Student: The target is the probable endoribonuclease HigB1 from Mycobacterium tuberculosis: MPPPDPAAMGTWKFFRASVDGRPVFKKEFDKLPDQARAALIVLMQRYLVGDLAAGSIKPIRGDILELRWHEANNHFRVLFFRWGQHPVALTAFYKNQQKTPKTKIETALDRQKIWKRAFGDTPPI

The starting binder is a nanobody: QLQLVESGGGLVQAGGSMRLSCAASRNISNYLVGWHRQAPGKQRELVAKILSGLTAYADSVKGRFTISRDNTKNTVYLQMNSLKVEDTAVYYCAALRMFGDTTYWGQGTQVTVSS

A model of the two together, with the target as the first chain:
């Protein structure tokens, strides 16, 4: 049986350093305000269905993508990458400026490497 | 765990209509659910998907097929109108939690469109 089309149906994975690792991304995401979390979840849902508005995702560096939401001057971001059909959420944060901090980009790149080491360069199946 | 059972397939004339059902063994309101099909000798392809009222369709079925969900019955439907011979396939229901690790598949239901 051929594998499902990776672009067709995937699910969000949340970063952890190993199969039984601590829920690093979830802890960062849970620190965001309720409204930001709800809005980012809607954007994550729209990503999976393929129904995102222009400007909701921005390429950052290498394979790292940024899911973007803001309320007034408060900017909320999720950095992720495509792991086959699955988006892998690497870090979530608030910022009071539009430009993504270098330290967050470096964190995402490091976490991407850790994820691939722990779970493989591509998803199983 | 989660069990999915497709039903509603059968033989239909071209231009006809048919509704498929995907019954889940538990609540699936927070799942991404998709209908896939596989014709003989072809790769399995996504036909339609639904998550929380958001839907998407393959180009080949847009305007003819409608995916919908009844959460009170834990059931996802595929309404197929203006059926063509090329729609002949085994149709499969698949479900994933939005933040889960496992894809659940049904066993499939045959749809045959005759001219």
């Amino acid at each position: 049986m051929p594998p499902p089309d990776p672009a067709a149906m995937g699910t969000w994975k949340f970063f952890r350093a190993s199969v039984d690792g601590r829920p690093v991304f979830k802890k960062e995401f849970d620190k965001l305000p309720d409204q930001a979390r709800a809005a980012l979840i809607v954007l994550m849902q729209r990503y999976l269905v393929g129904d995102l508005a222009a400007g909701s995702i921005k390429p950052i560096r290498g394979d790292i993508l940024e899911l973007r939401w803001h309320e007034a001057n408060n900017h909320f971001r999720v950095l992720f990458f495509r792991w086959g059909q699955h988006p892998v959420a690497l870090t979530a944060f608030y910022k009071n400026q539009q430009k993504t901090p270098k330290t967050k980009i470096e964190t995402a790149l490091d976490r991407q490497k850790i994820w691939k080491r722990a779970f493989g360069d591509t998803p199983p199946i | 765990q989660l069990q999915l059972v497709e039903s509603g397939g059968g033989l239909v004339q071209a231009g006809g209509s048919m509704r498929l059902s995907c019954a889940a063994s538990r609540n699936i309101s927070n799942y991404l659910v998709g209908w896939h099909r596989q014709a003989p000798g072809k790769q399995r392809e996504l036909v339609a998907k639904i998550l929380s009222g958001l839907t998407a369709y393959a180009d080949s079925v847009k305007g003819r097929f409608t995916i919908s969900r009844d959460n009170t019955k834990n059931t996802v439907y595929l309404q197929m109108n203006s059926l063509k011979v090329e729609d002949t396939a085994v149709y499969y229901c698949a479900a994933l939690r939005m933040f889960g690790d496992t894809t659940y598949w049904g066993q499939g239901t045959q749809v045959t469109v005759s001219s």

Where do they meet?

Tutor: On the target's N-terminal loop and the helix spanning I41 to V49. The binder's CDR2 rests L51, L54 and A56 against that helix. In CDR3, L96 covers target M9 and T11, M98 and F99 lie between loop and helix, and D101 forms a salt bridge with target K13. Numbering runs sequentially along each chain, without an antibody scheme. Every structure and outcome here comes from prediction, not measurement.

Student: What happens with L96R and R97K in CDR3?

Tutor: The modelled interface is about as good as before, so the start remains the running best. R96 keeps leucine's contacts with target M9 and T11 and adds a hydrogen bond to the M9 backbone, but binder K49 loses its bond to target A8.

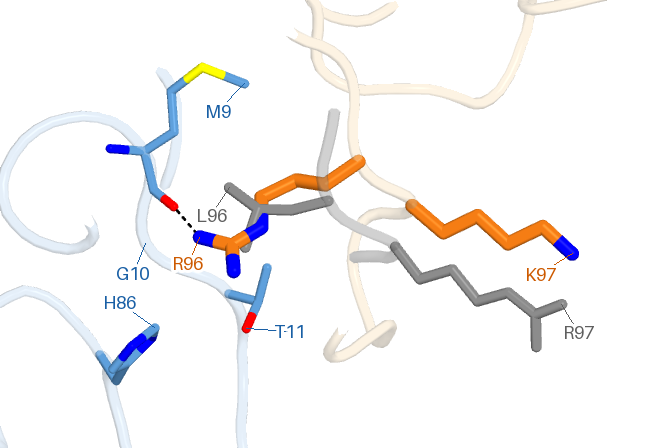
L96R and R97K near target M9 and T11, with old side chains gray, new ones orange and target residues blue. Here and below, any dashes link polar atoms that lie close in one sampled model; the text follows the consensus of the predictions, so the two can differ.

Student: And N30S, A56G, L96R and R97G?

Tutor: This mutant comes out far behind in the prediction, with no reliable binding pose. A56G removes a methyl group that meets target V49, and glycine at 97 may loosen CDR3, but no single cause is isolated.

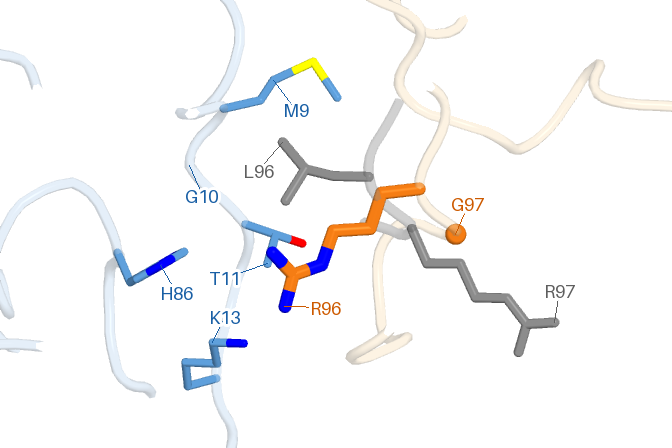
L96R and R97G near target M9, T11 and K13.

Student: What about S52N with L96R?

Tutor: Predicted binding hardly changes. N52 in CDR2 hydrogen-bonds to target Q45, and R96 forms a salt bridge with target D5. The arginine also approaches the target's positive K13, which may offset those gains.

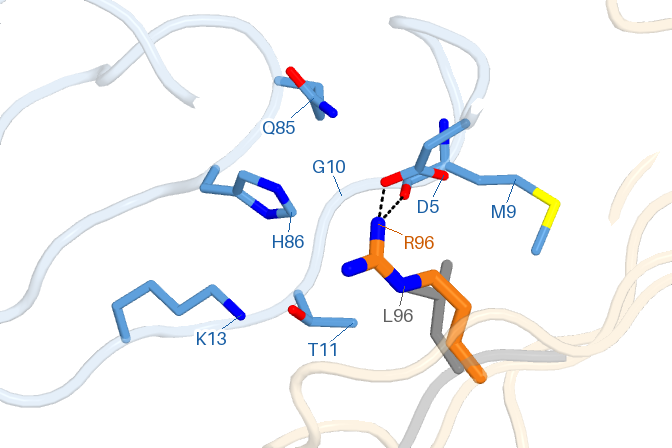
L96R with target D5, M9, T11 and K13.

Student: How do G34Y and M98L fare?

Tutor: The modelled interface deteriorates sharply, leaving no trustworthy pose. G34 in CDR1 only grazes target M9, and there may be no room for tyrosine. Branched leucine might also fit target Q45 and L48 less well than flexible methionine.

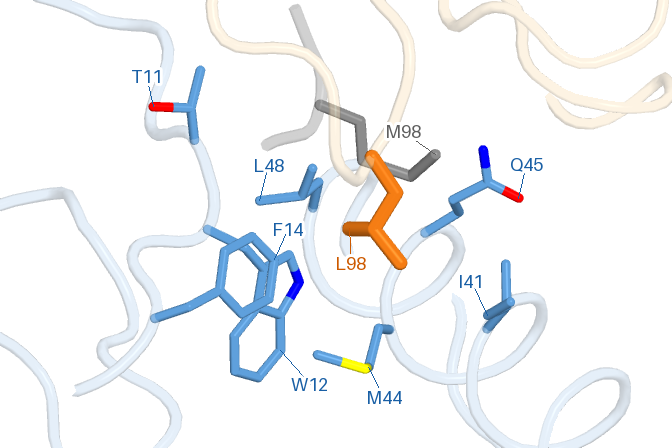
M98L among target W12, Q45 and L48.

Student: What of S29A, A56G, L96R and R97G?

Tutor: They are predicted to weaken binding greatly, and again the pose is uncertain. R97 only brushes target T11, so if its replacement is responsible, I would suspect extra loop flexibility more than a lost contact.

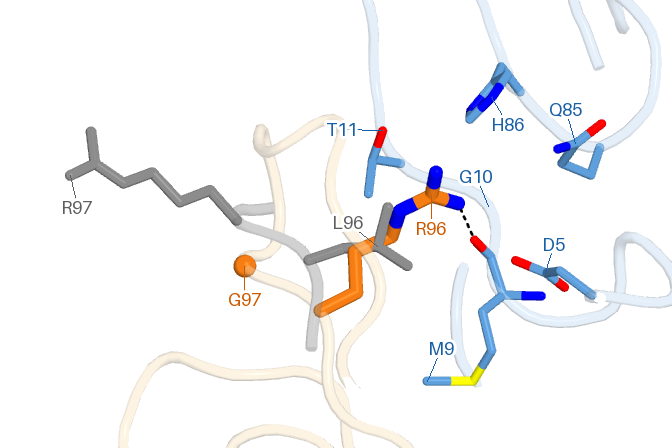
L96R and R97G near target D5, M9 and T11.

Student: Suppose the replacements are L54F, L96R, R97K and T102P?

Tutor: The prediction puts that level with the running best. F54 keeps leucine's contacts with target Q45, R46 and V49 and extends to V42 and D51. Meanwhile, framework L46 loses target A8 and M9, perhaps cancelling the broader coverage.

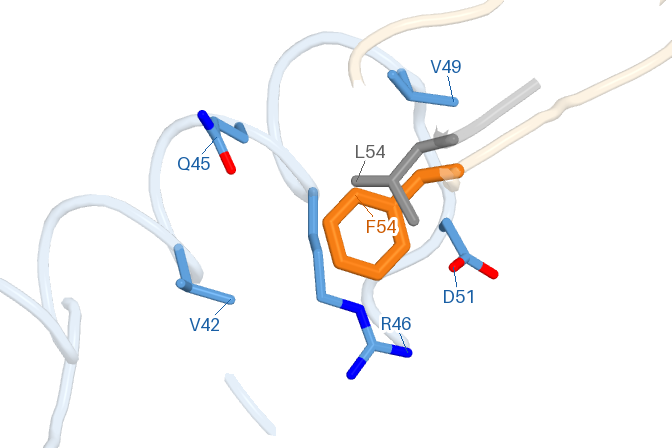
L54F against target V42, Q45, R46, V49 and D51.

Student: And Y31L, L54F and L96R?

Tutor: The modelled interaction stays about as strong. The ring again reaches target V42, while binder L51 loses target V49 and binder F99 loses target M44. Position 31 in CDR1 makes no lasting contact with either side chain.

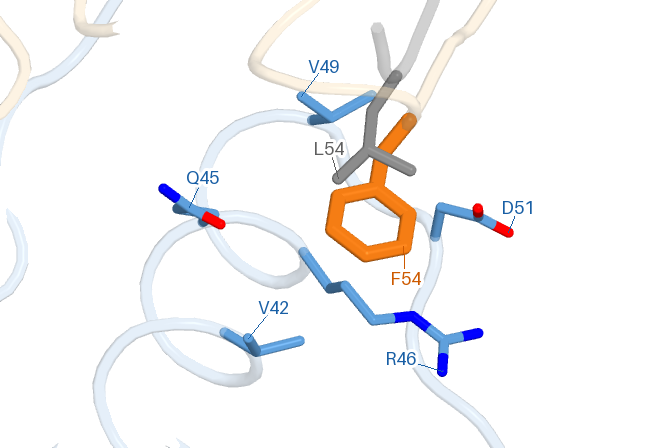
L54F beside target V42, Q45, R46 and V49.

Student: What do G53T, L96R and R97E do?

Tutor: This mutant is predicted to bind more weakly. R96 gains a hydrogen bond to target H86, T53 has no stable contact, and E97 merely skims target T11. The charge reversal at 97 is a suspect, but the contacts don't settle it.

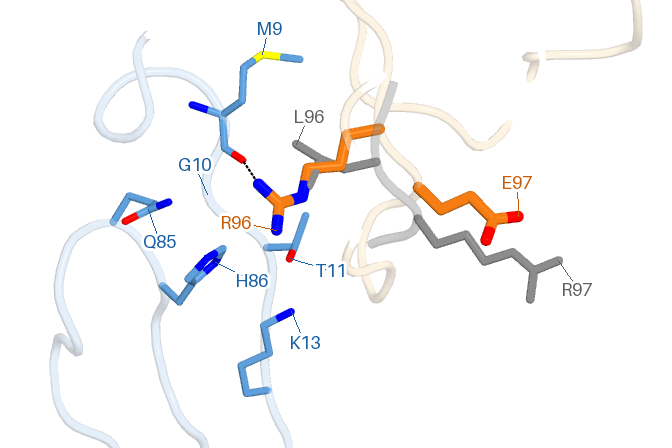
L96R and R97E near target T11, K13 and H86.

Student: How about M98V, F99M and G100Y in CDR3?

Tutor: The modelled interaction gets weaker, and the pose shifts. Originally, M98 pairs backbone to backbone with target W12, and G100 hydrogen-bonds to target T11 and K13. Those bonds disappear, and M99 moves toward target F25, K26 and F29. The new hydrophobic contacts apparently cannot replace the original loop fit.

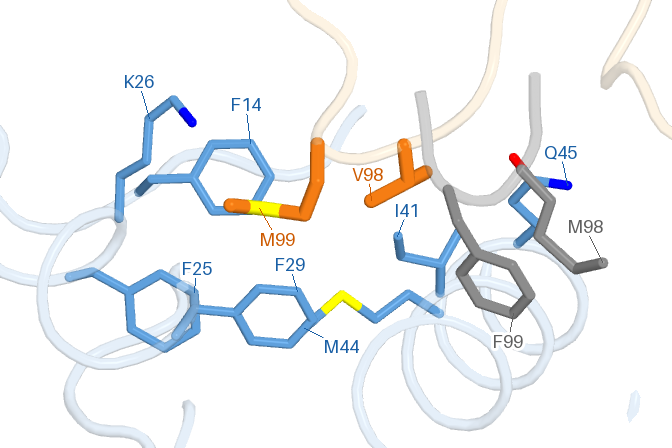
M98V and F99M near target F14, F29 and M44, with the old binder laid onto the new pose.

Student: What comes of S52N, L54F, L96R and R97K?

Tutor: The modelled interface improves, and this becomes the running best. N52 hydrogen-bonds to target Q45, which serine scarcely reaches. F54 spreads along the helix to target V42, and R96 bonds to the backbone of target M9. Each replacement has already appeared in a neutral mutant, so the benefit seems to belong to the combination.

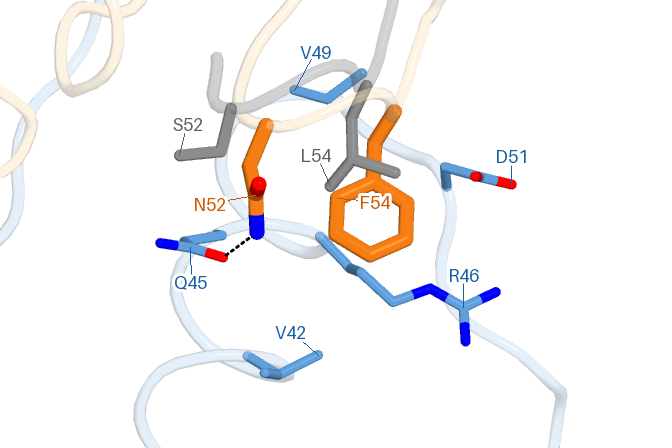
L54F and S52N against target V42, Q45, R46 and V49.

Student: With those four carried forward, what about Y31D, G53V and T102P?

Tutor: Predicted binding is essentially unchanged, and they are not kept. None of these positions holds a steady contact with the target before or after, which may explain their tolerance.

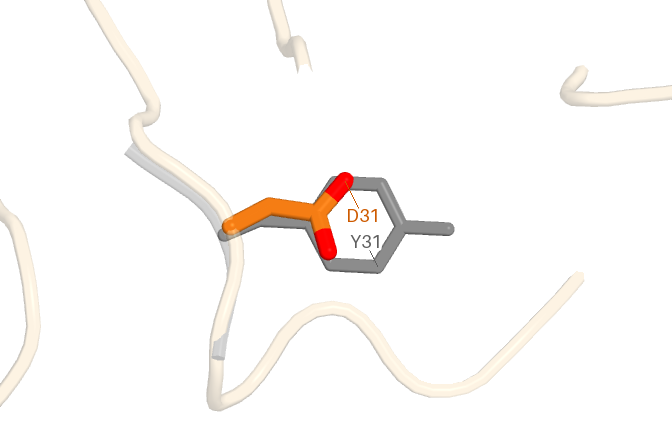
Y31D, with no target residue close enough to draw.

Student: And N52Q, A94Y, F99R and G100S?

Tutor: They are predicted to weaken binding severely, and no dependable pose emerges. F99R puts a charge where a ring lay against target W12 and F14, A94Y adds bulk near target M9, and G100S may restrict a hydrogen-bonded backbone. Any of these, or the longer Q52, could contribute.

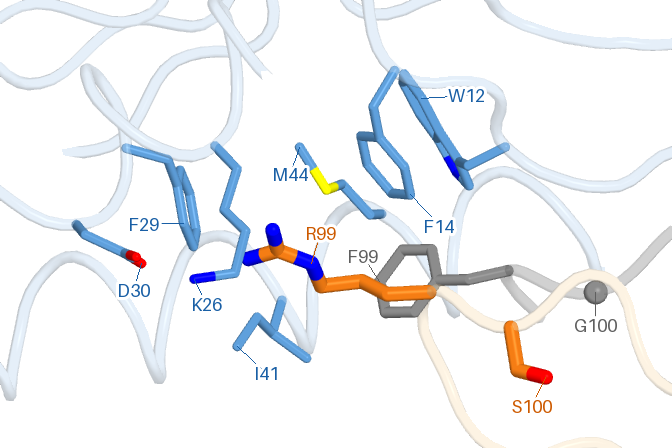
F99R and G100S near target W12, F14 and M44.

Student: What happens with N30S, N52S, F54Y and A56G?

Tutor: The mutant roughly ties with the running best in the prediction. S52 gives up the bond to target Q45, Y54 retains only target V42 and R46, and G56 hardly reaches target V49. New framework contacts with the target's N-terminus may compensate. Since A56G is tolerated here, R97G looks the likelier culprit in the earlier glycine pairs.

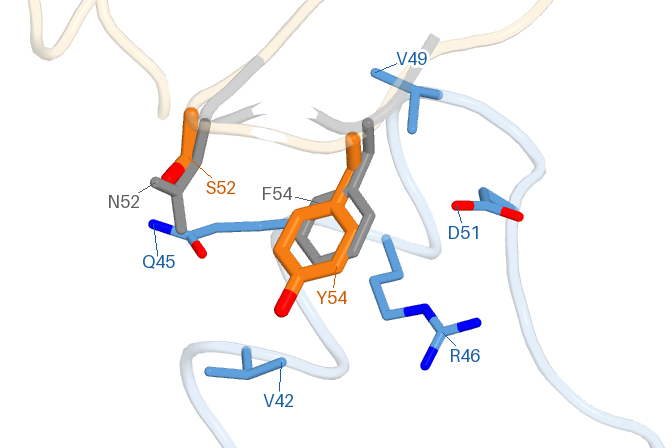
F54Y and N52S beside target V42, Q45 and R46.

Student: How do S29A, G53V and T103L fare?

Tutor: They come out ahead in the prediction, and all three join the running best. In CDR3, L103 settles against target M9, where threonine had no stable contact, and framework W105 meets target P4. A29 and V53 have no steady partner, so nonpolar packing by leucine is the most plausible explanation, though it isn't isolated.

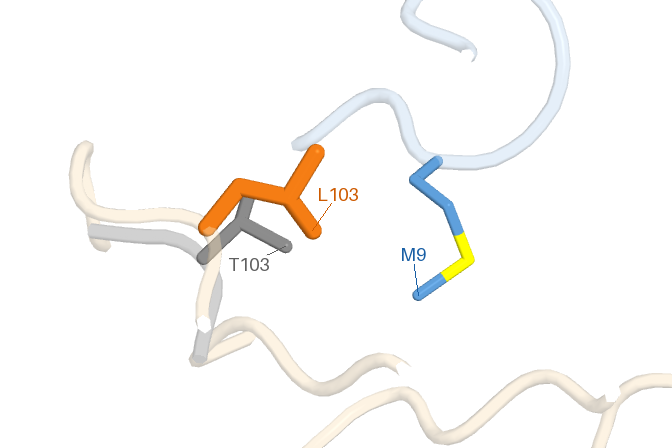
T103L beside target M9.

Student: From there, what about T55H and L103M?

Tutor: The modelled interface neither improves nor deteriorates appreciably, so the running best stands. M103 keeps target M9 and adds P6. H55 in CDR2 only grazes target V49, which binder A56 stops contacting. Methionine seems an acceptable substitute for leucine here.

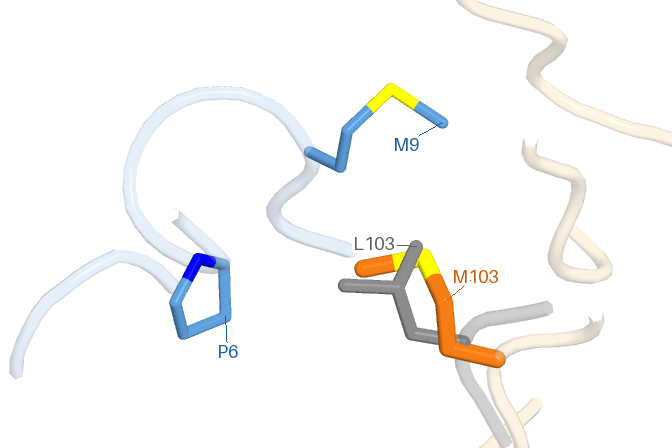
L103M with target P6 and M9.

Student: And N52S, A56G and T102P?

Tutor: Expected binding stays about the same, and none is carried forward. The hydrogen bond from N52 to target Q45 goes, as does the salt bridge from binder D101 to target K13, while the framework picks up target prolines. Neither polar link appears indispensable.

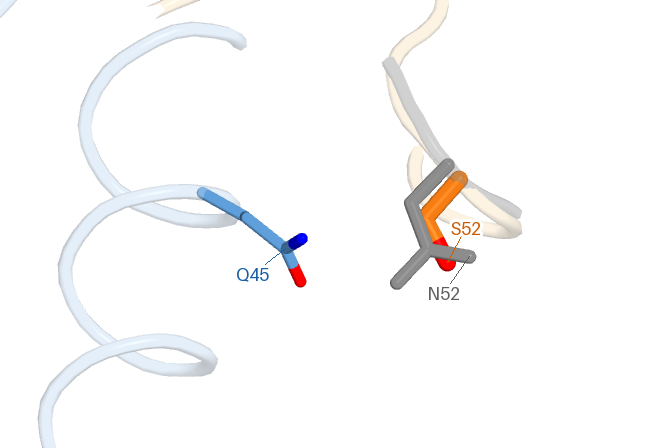
N52S beside target Q45.

Student: What do L51W and R96P do?

Tutor: The modelled interaction gets much weaker, with no convincing pose. Tryptophan may be too large for the spot L51 fills against target Q45 and L48. Proline cannot supply arginine's hydrogen bond to target M9 and may distort CDR3.

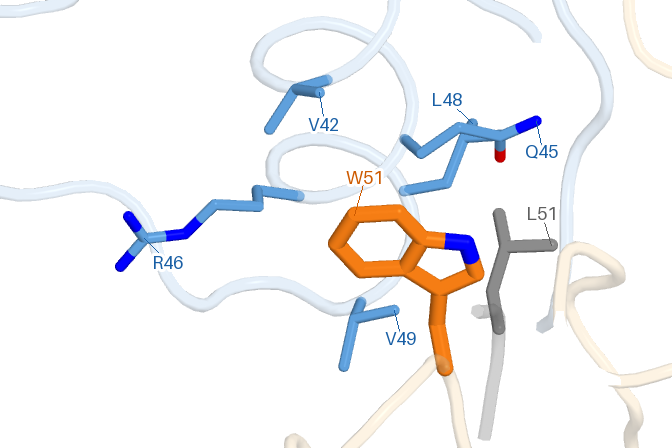
L51W among target Q45, L48 and V49.

Student: How about L32H, F54Y, R96M and L103F?

Tutor: That mutant is predicted to bind far more weakly. H32 brings a polar ring against the target's nonpolar M9, L48 and V49. Y54 loses target V42, and M96 loses the hydrogen bond to target M9, though F103 still contacts that residue. Since Y54 and a nonpolar residue at 96 are tolerated elsewhere, I suspect buried polarity or crowding around M9.

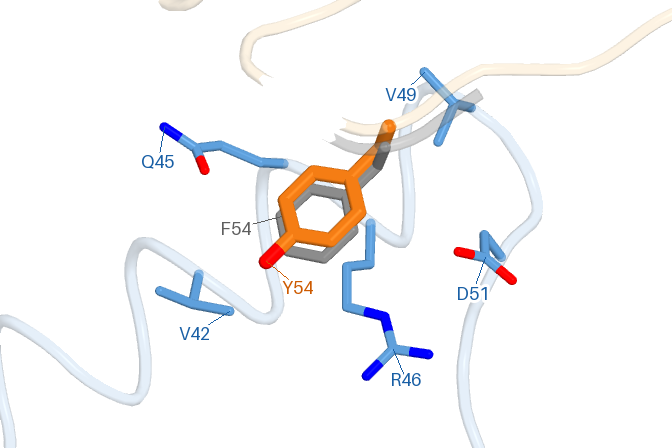
F54Y against target V42, Q45, R46 and V49.

Student: And N52S with V53T?

Tutor: The modelled interface improves slightly, making this the running best. S52 gives up the bond to target Q45, and T53 has no lasting contact, so the local contacts don't explain it. The gain may lie farther away, where R96 forms a salt bridge with target D5 and binder W105 trades target P4 for P3 and P6.

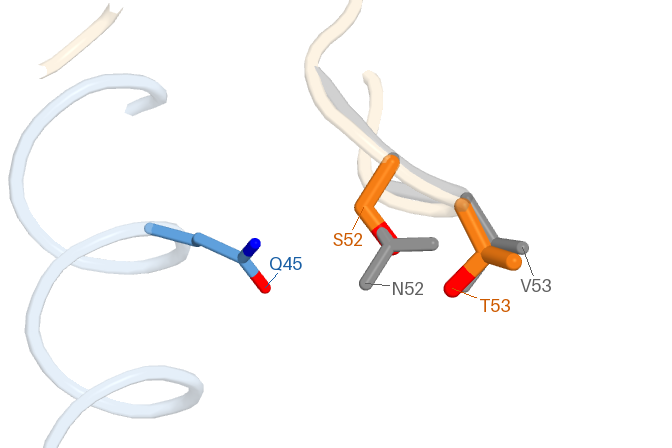
N52S and V53T near target Q45.

Student: Which design is best overall?

Tutor: That one, which comes out far ahead of the start in the prediction and has a confidently modelled interface. It carries S29A, G53T, L54F, L96R, R97K and T103L, with position 52 back to serine: QLQLVESGGGLVQAGGSMRLSCAASRNIANYLVGWHRQAPGKQRELVAKILSTFTAYADSVKGRFTISRDNTKNTVYLQMNSLKVEDTAVYYCAARKMFGDTLYWGQGTQVTVSS

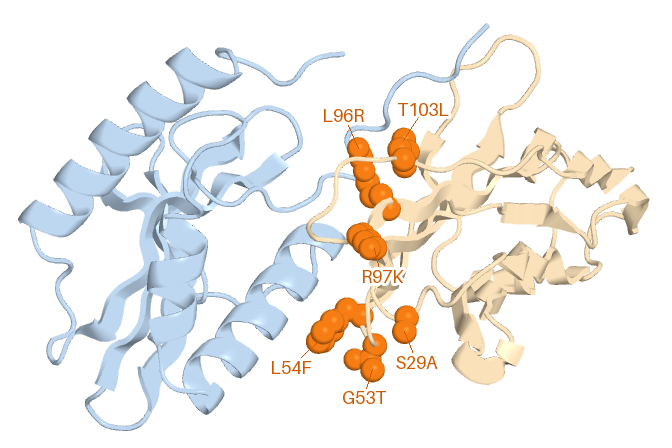
The final complex, with the target pale blue, the binder pale orange and side chains that differ from the start as orange spheres.

Student: So what does this target want from a binder?

Tutor: The predictions favor mostly nonpolar packing around target M9, with binder L32 and leucine or methionine at 103. Arginine suits 96, lying along the target loop while reaching its backbone and D5, although it features in gains only alongside other replacements.

Against the target helix, they favor keeping binder K49 for its backbone hydrogen bonds, L51 for its compact hydrophobic fit and F54 for its broad ring. In CDR3, they favor preserving M98, F99 and G100, which combine backbone hydrogen bonds with packing on target W12, F14 and the helix. Binder positions 31, 52 and 102 are more forgiving.

They disfavor mutants that rewrite 98 to 100, put large aromatics at 34, 51 or 94, or carry histidine at 32, proline at 96, or glycine or glutamate at 97. Those replacements all come in combinations, so each individual warning remains an inference.